Interviewer: A tryptophan sits on a helix at this site on the DUF3791 domain-containing protein from Selenobaculum gbiensis. The target sequence is: MADMMDIMKISHHKAQKLMQRWIQRKFIPRQCFYYRYQGMFIGIDNTEGECFVENFKDLRTCLDWCHGIFEISELDEYKRQYRLGDDSIA

The starting nanobody, numbered sequentially along its chain, is: QVQLVESGGALVQPGGSLRLSCAASGFLPRGAVKRWYRQAPGKEREWVAGMMGAGVVTSYEDSVKGRFTISRDDARNTVYLQMNSLKPEDTAVYYCNVESGRDYWGQGTQVTVSS

A model of the two together, with the target as the first chain:
Amino acid sequence: MADMMDIMKISHHKAQKLMQRWIQRKFIPRQCFYYRYQGMFIGIDNTEGECFVENFKDLRTCLDWCHGIFEISELDEYKRQYRLGDDSIA
Amino acid sequence: QVQLVESGGALVQPGGSLRLSCAASGFLPRGAVKRWYRQAPGKEREWVAGMMGAGVVTSYEDSVKGRFTISRDDARNTVYLQMNSLKPEDTAVYYCNVESGRDYWGQGTQVTVSS
């Protein structure tokens, strides 16, 4: 049913067009996109047709969010587990 | 949960200006889509303007482009619609909409443009 879709890196300009379409309740593809803007990574997750937009300080966190590794409400726990994973190697 | 309260609707003459406000109570995610809709008597509700996310992307319906401006004040948790050069056809109830997983709507505020 739900297929794993590639995360598409897009330009800021293309992201603006995509978001303008969503604002007007027009179709956008069922996938996750990301772009860089002002030192942040902005993810646009439309994999489930809800077009969530979140920004992150680092690319890895942005891509993990797009892949469904965590929900935005779990971000603090994700960051602790990510650091704990590093510590657990020791 | 988000509650939205619109204000600023009034009776104005053609060519006049108004600023509508939409105050949100509760958590309003930074990535939420904010929109204004309007509904004239006997007509379907129509989208007017919207803005999205951290990038502050905006879009406008053709008939209001250049006359209306959507904006926000994150510190006040408020969305605005500045309406200039008002015309009788702008007469409607204006609704604030916020979308973040689900749609939230205000009760509406009446704008009447008449001589």

How should we read the results?

Designer: Structures and binding outcomes alike are computed, not measured. Each candidate modifies the baseline, the best design so far, and is compared with it.

Interviewer: What does R35F do, in CDR1?

Designer: The binder's Arg35 hydrogen-bonds to the backbone of target Trp22 and Ile23 and lies against target Arg25, despite their like charges. The candidate is predicted to bind far worse. No reliable complex emerges, perhaps because phenylalanine cannot donate those bonds.

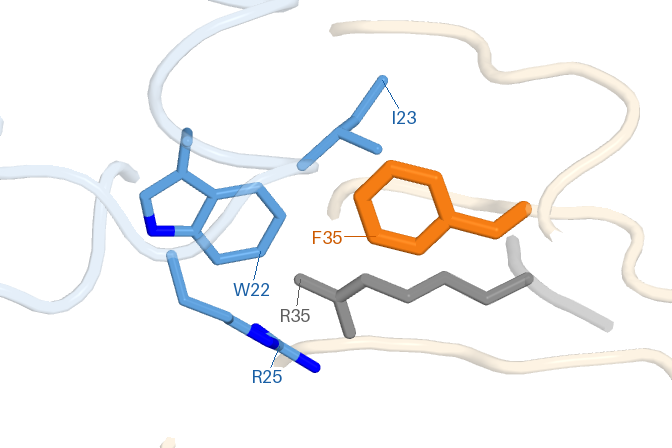
R35F beside target Trp22, Ile23 and Arg25, with the old side chain gray, the new one orange and target residues blue. Each close-up shows one of several predicted models, with close polar atoms joined by dashes; only those that persist from model to model count as bonds in the text.

Interviewer: And M52V, in CDR2?

Designer: Met52 rests against the target's Met19, Trp22, Ile23 and Val53. This scores above the baseline and replaces it. Valine keeps those partners, so a compact, less flexible side chain may suit this hydrophobic patch.

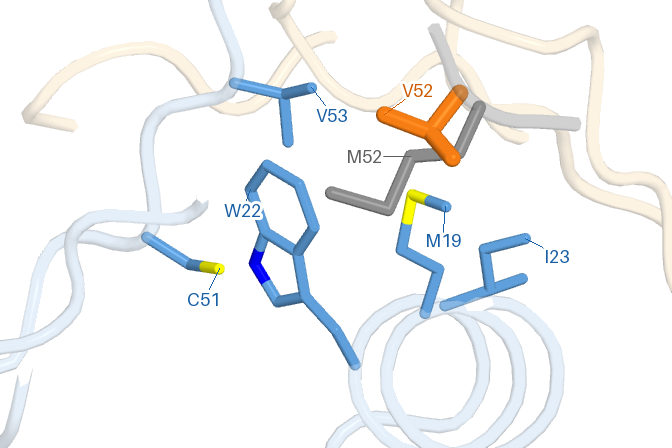
M52V with target Met19, Trp22, Ile23 and Val53.

Interviewer: How about G31R+G55A?

Designer: Gly31 in CDR1 grazes target Trp22 and Val53; Gly55 in CDR2 has no lasting partner. The pair is predicted to bind more weakly. Arg31 forms a salt bridge with target Glu54 and Ala55 meets target Met19, gains that leave the decline unexplained.

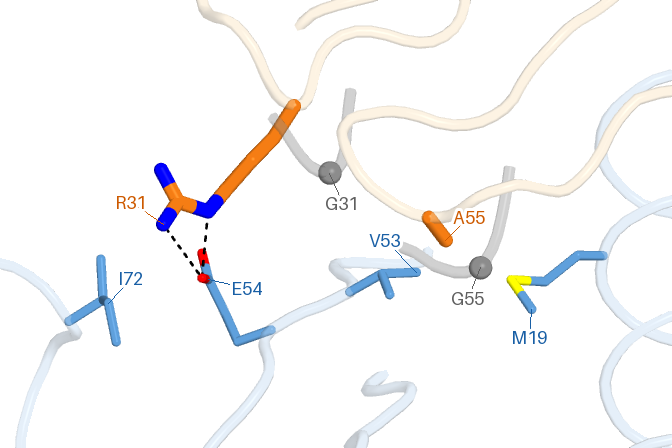
G31R+G55A near target Met19, Val53 and Glu54.

Interviewer: What about V33T+A54S?

Designer: Val33 in CDR1 contacts target Trp22 and Ile23, and Ala54 in CDR2 contacts target Val53. Predicted to bind better, this becomes the baseline. Thr33 hydrogen-bonds to Trp22 while still lying against it, Ser54 brushes target Asn55, and the binder's Gly31 pairs backbone to backbone with Val53. The new bonds plausibly help, though neither replacement can take sole credit.

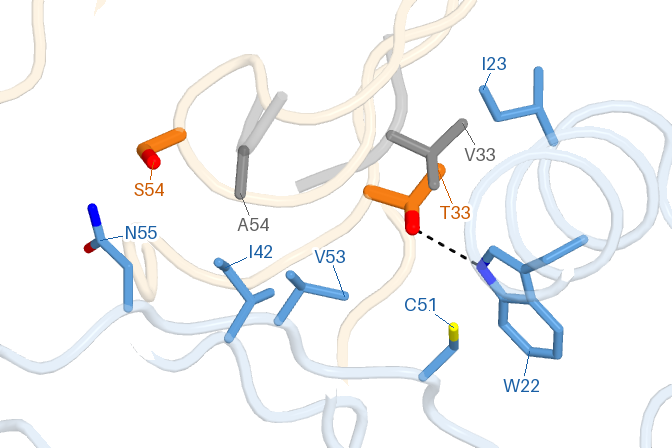
V33T+A54S among target Trp22, Ile23, Val53 and Asn55.

Interviewer: Where does R35K+G101M land?

Designer: Arg35 holds the target's helix backbone, and the backbone of Gly101, in CDR3, bonds to target Glu50. The candidate scores far below the baseline. Lys35 keeps the bond to Ile23 but loses Trp22, while Met101 keeps its bond and adds packing. Lysine may lack arginine's ability to bridge both residues, but methionine could share the blame.

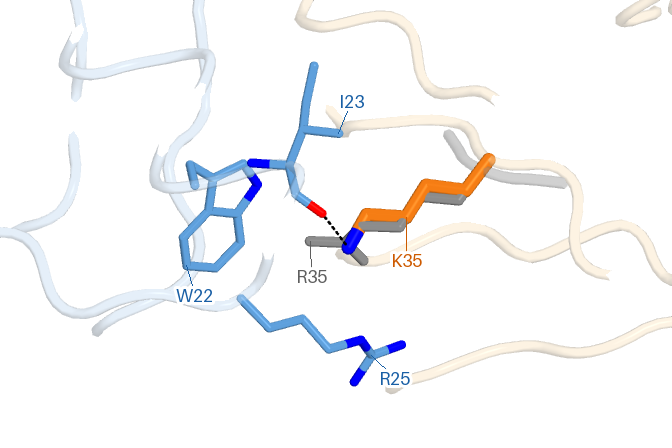
R35K beside target Trp22, Ile23 and Arg25.

Interviewer: And G31R alone?

Designer: Gly31 now makes backbone hydrogen bonds to target Val53 and Glu54. Binding is predicted to be far weaker. Arg31 only skims those residues, and the binder's neighboring Arg30 and Ala32 lose packing. Glycine probably lets the loop approach the target's strand closely.

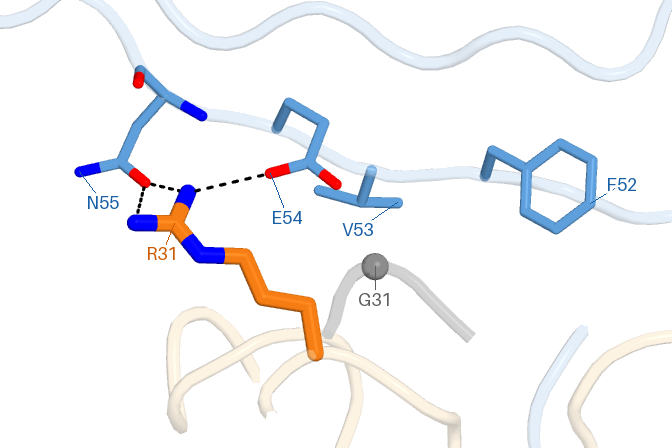
G31R along target Phe52, Val53, Glu54 and Asn55.

Interviewer: What happens with R35W+S59F?

Designer: Arg35 bonds to the helix backbone, and Ser59 in CDR2 touches target Ile23. This is predicted to bind far worse, with no dependable placement. The aromatic rings may crowd the helix, and losing arginine could be enough by itself.

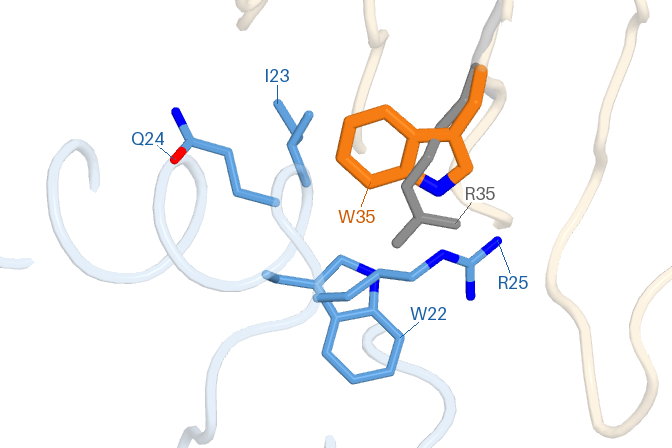
R35W laid onto the earlier design's pose, with target Trp22, Ile23, Gln24 and Arg25.

Interviewer: How does G53E fare, in CDR2?

Designer: The binder's Gly53 has only a glancing contact with target Val53. The candidate scores about level, so the baseline stays. Glu53 finds no steady partner. The binder's Ser54 gains bonds to target Val53 and Asn55 while its Arg30 loses the salt bridge to target Glu54, possibly an even trade.

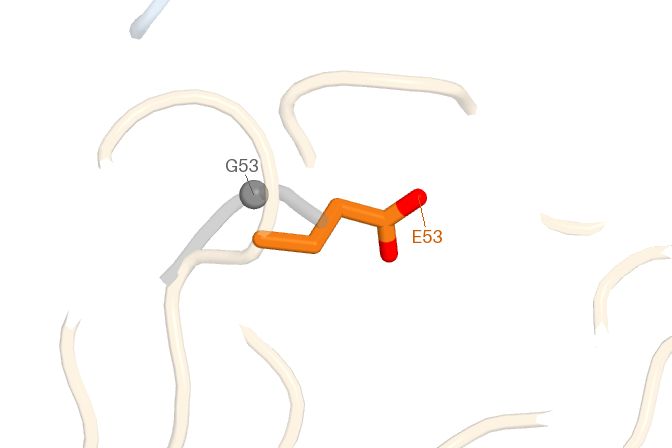
G53E, with the old binder laid onto the new pose and no target residue close enough to draw.

Interviewer: And R35G+G53N?

Designer: Arg35 grips the backbone of target Trp22 and Ile23; Gly53 hardly reaches the target. The pair scores far below the baseline and yields no trustworthy structure. Removing arginine's side chain is the likelier cause, since position 53 tolerates glutamate.

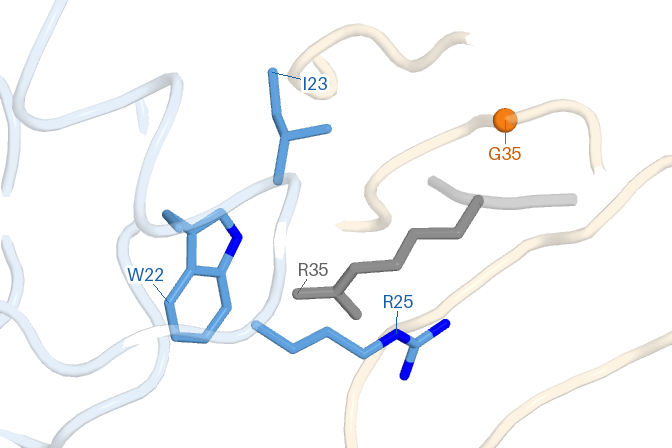
R35G beside target Trp22, Ile23 and Arg25.

Interviewer: What of V56L+T58Y, both in CDR2?

Designer: Val56 nestles against target Met19 and Val53, and Thr58 grazes target Ile23. The candidate is predicted to bind worse. Leu56 trades valine's partners for target Ile42, and Tyr58 makes only faint contact. The larger side chains may fit the patch less snugly.

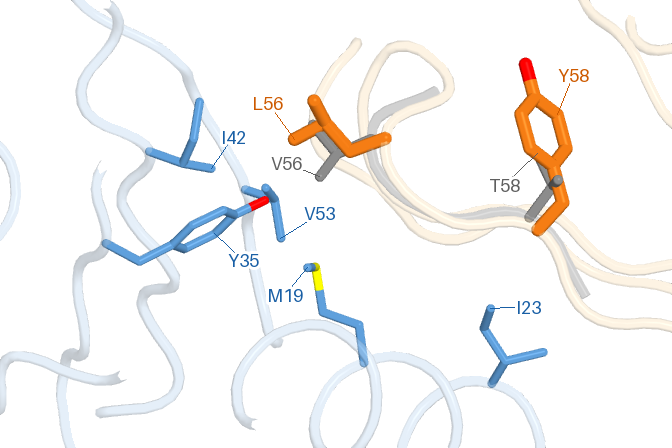
V56L+T58Y with target Met19, Ile23, Ile42 and Val53.

Interviewer: How about R35V+N97E?

Designer: Arg35 lies beside target Arg25, to which Asn97 in CDR3 hydrogen-bonds. This is predicted to bind far more weakly, and the modelled complex is too uncertain to read. Glutamate might complement Arg25, but valine cannot supply arginine's bonds to the helix, which probably matters more.

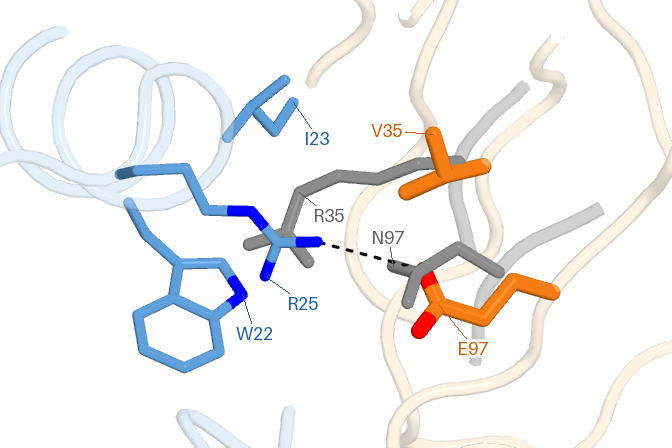
R35V+N97E near target Trp22, Ile23 and Arg25.

Interviewer: And F27L+G101R?

Designer: Phe27 in CDR1 has no regular target contact, and Gly101 bonds through its backbone to target Glu50. The result scores below the baseline. Leu27 stays uninvolved, while Arg101 forms salt bridges with target Glu48 and Glu50. Binder Arg30 loses packing against target Glu54, but the cause of the decline is unclear.

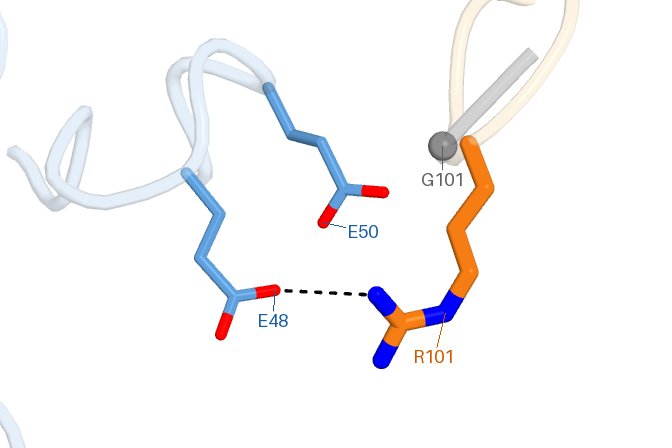
G101R with target Glu48 and Glu50.

Interviewer: What does N97Q+D103Q do, in CDR3?

Designer: Both original residues engage target Arg25, Asn97 by a hydrogen bond and Asp103 by a salt bridge. Predicted binding is about unchanged, and the baseline stands. Gln103 hydrogen-bonds to Arg25, Gln97 only brushes it, and framework Tyr37 loses its bond to it. That particular network seems dispensable.

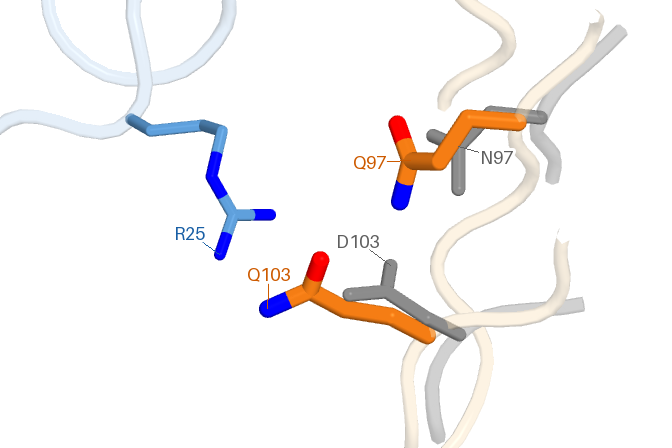
N97Q+D103Q around target Arg25.

Interviewer: And G50A+G53D, in CDR2?

Designer: Gly50 lightly touches target Ile23, as Gly53 does target Val53. The pair is predicted to bind worse. Both new side chains settle against those partners, but the binder's Arg30, Arg35 and framework Trp47 lose packing. Filling these gaps may nudge the binder out of position.

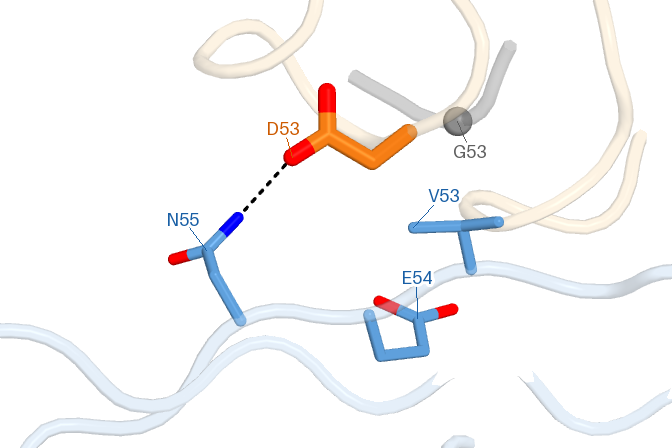
G53D near target Val53, Glu54 and Asn55.

Interviewer: Where does S59N+S100G land?

Designer: Ser59 meets target Ile23, and Ser100 in CDR3 meets target Phe52. It scores roughly even with the baseline, which remains. Both contacts fade and binder Gly101 loses its bond to target Glu50, suggesting these contribute little.

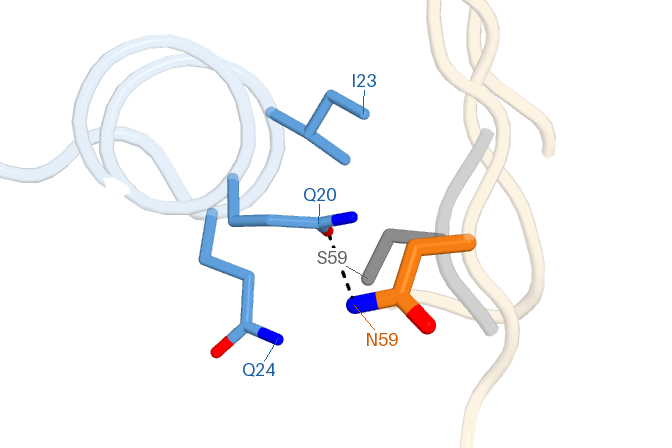
S59N with target Gln20, Ile23 and Gln24.

Interviewer: How about P29V+G55A?

Designer: Pro29 in CDR1 leans on target Phe52, while Gly55 has no steady partner. This is predicted to bind more tightly and becomes the baseline. Neither new residue holds a target contact, and some contacts elsewhere disappear, so the interface does not explain the gain. Loop shape might.

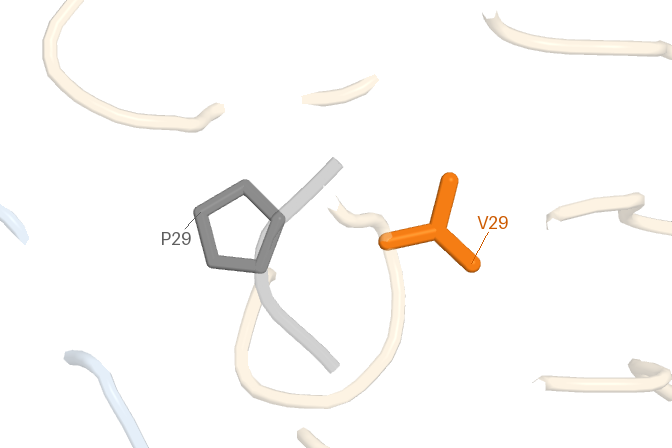
P29V, with the old binder laid onto the new pose and no target residue close enough to draw.

Interviewer: Which design is best overall?

Designer: The one carrying P29V+V33T+M52V+A54S+G55A. It is predicted to bind far better than the start, with a confidently modelled interface. Its sequence is: QVQLVESGGALVQPGGSLRLSCAASGFLVRGATKRWYRQAPGKEREWVAGMVGSAVVTSYEDSVKGRFTISRDDARNTVYLQMNSLKPEDTAVYYCNVESGRDYWGQGTQVTVSS

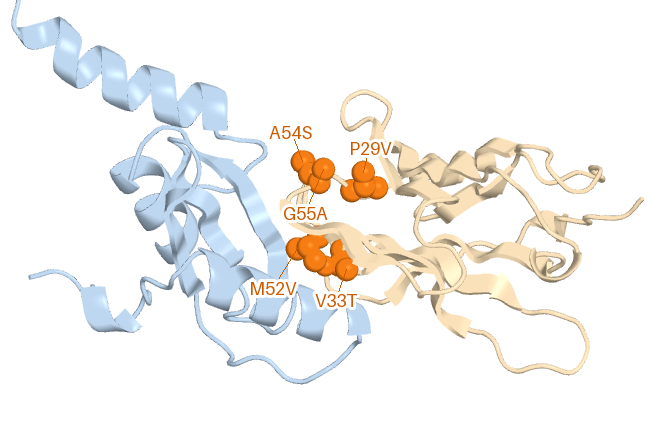
The whole final complex, with the target pale blue, the binder pale orange and side chains that differ from the start as orange spheres.

Interviewer: So what does this target want from a binder?

Designer: The predictions favor arginine at binder position 35, bonding to the backbone of target Trp22 and Ile23, and glycine at 31, pairing with the target's strand at Val53. They favor compact hydrophobic residues over target Met19, Ile23 and Val53: valine at 52 and probably at 56. Threonine at 33 appears to suit target Trp22 by combining packing with a hydrogen bond. Polar or acidic CDR3 residues surround target Arg25, with some latitude at 97 and 103.

Avoid replacing Arg35 or putting arginine at 31, and be wary of extra bulk at 50, 56, 58 and 101, although those positions change only in pairs. A new salt bridge is no guarantee of better predicted binding; preserving the close backbone contacts seems to count for more.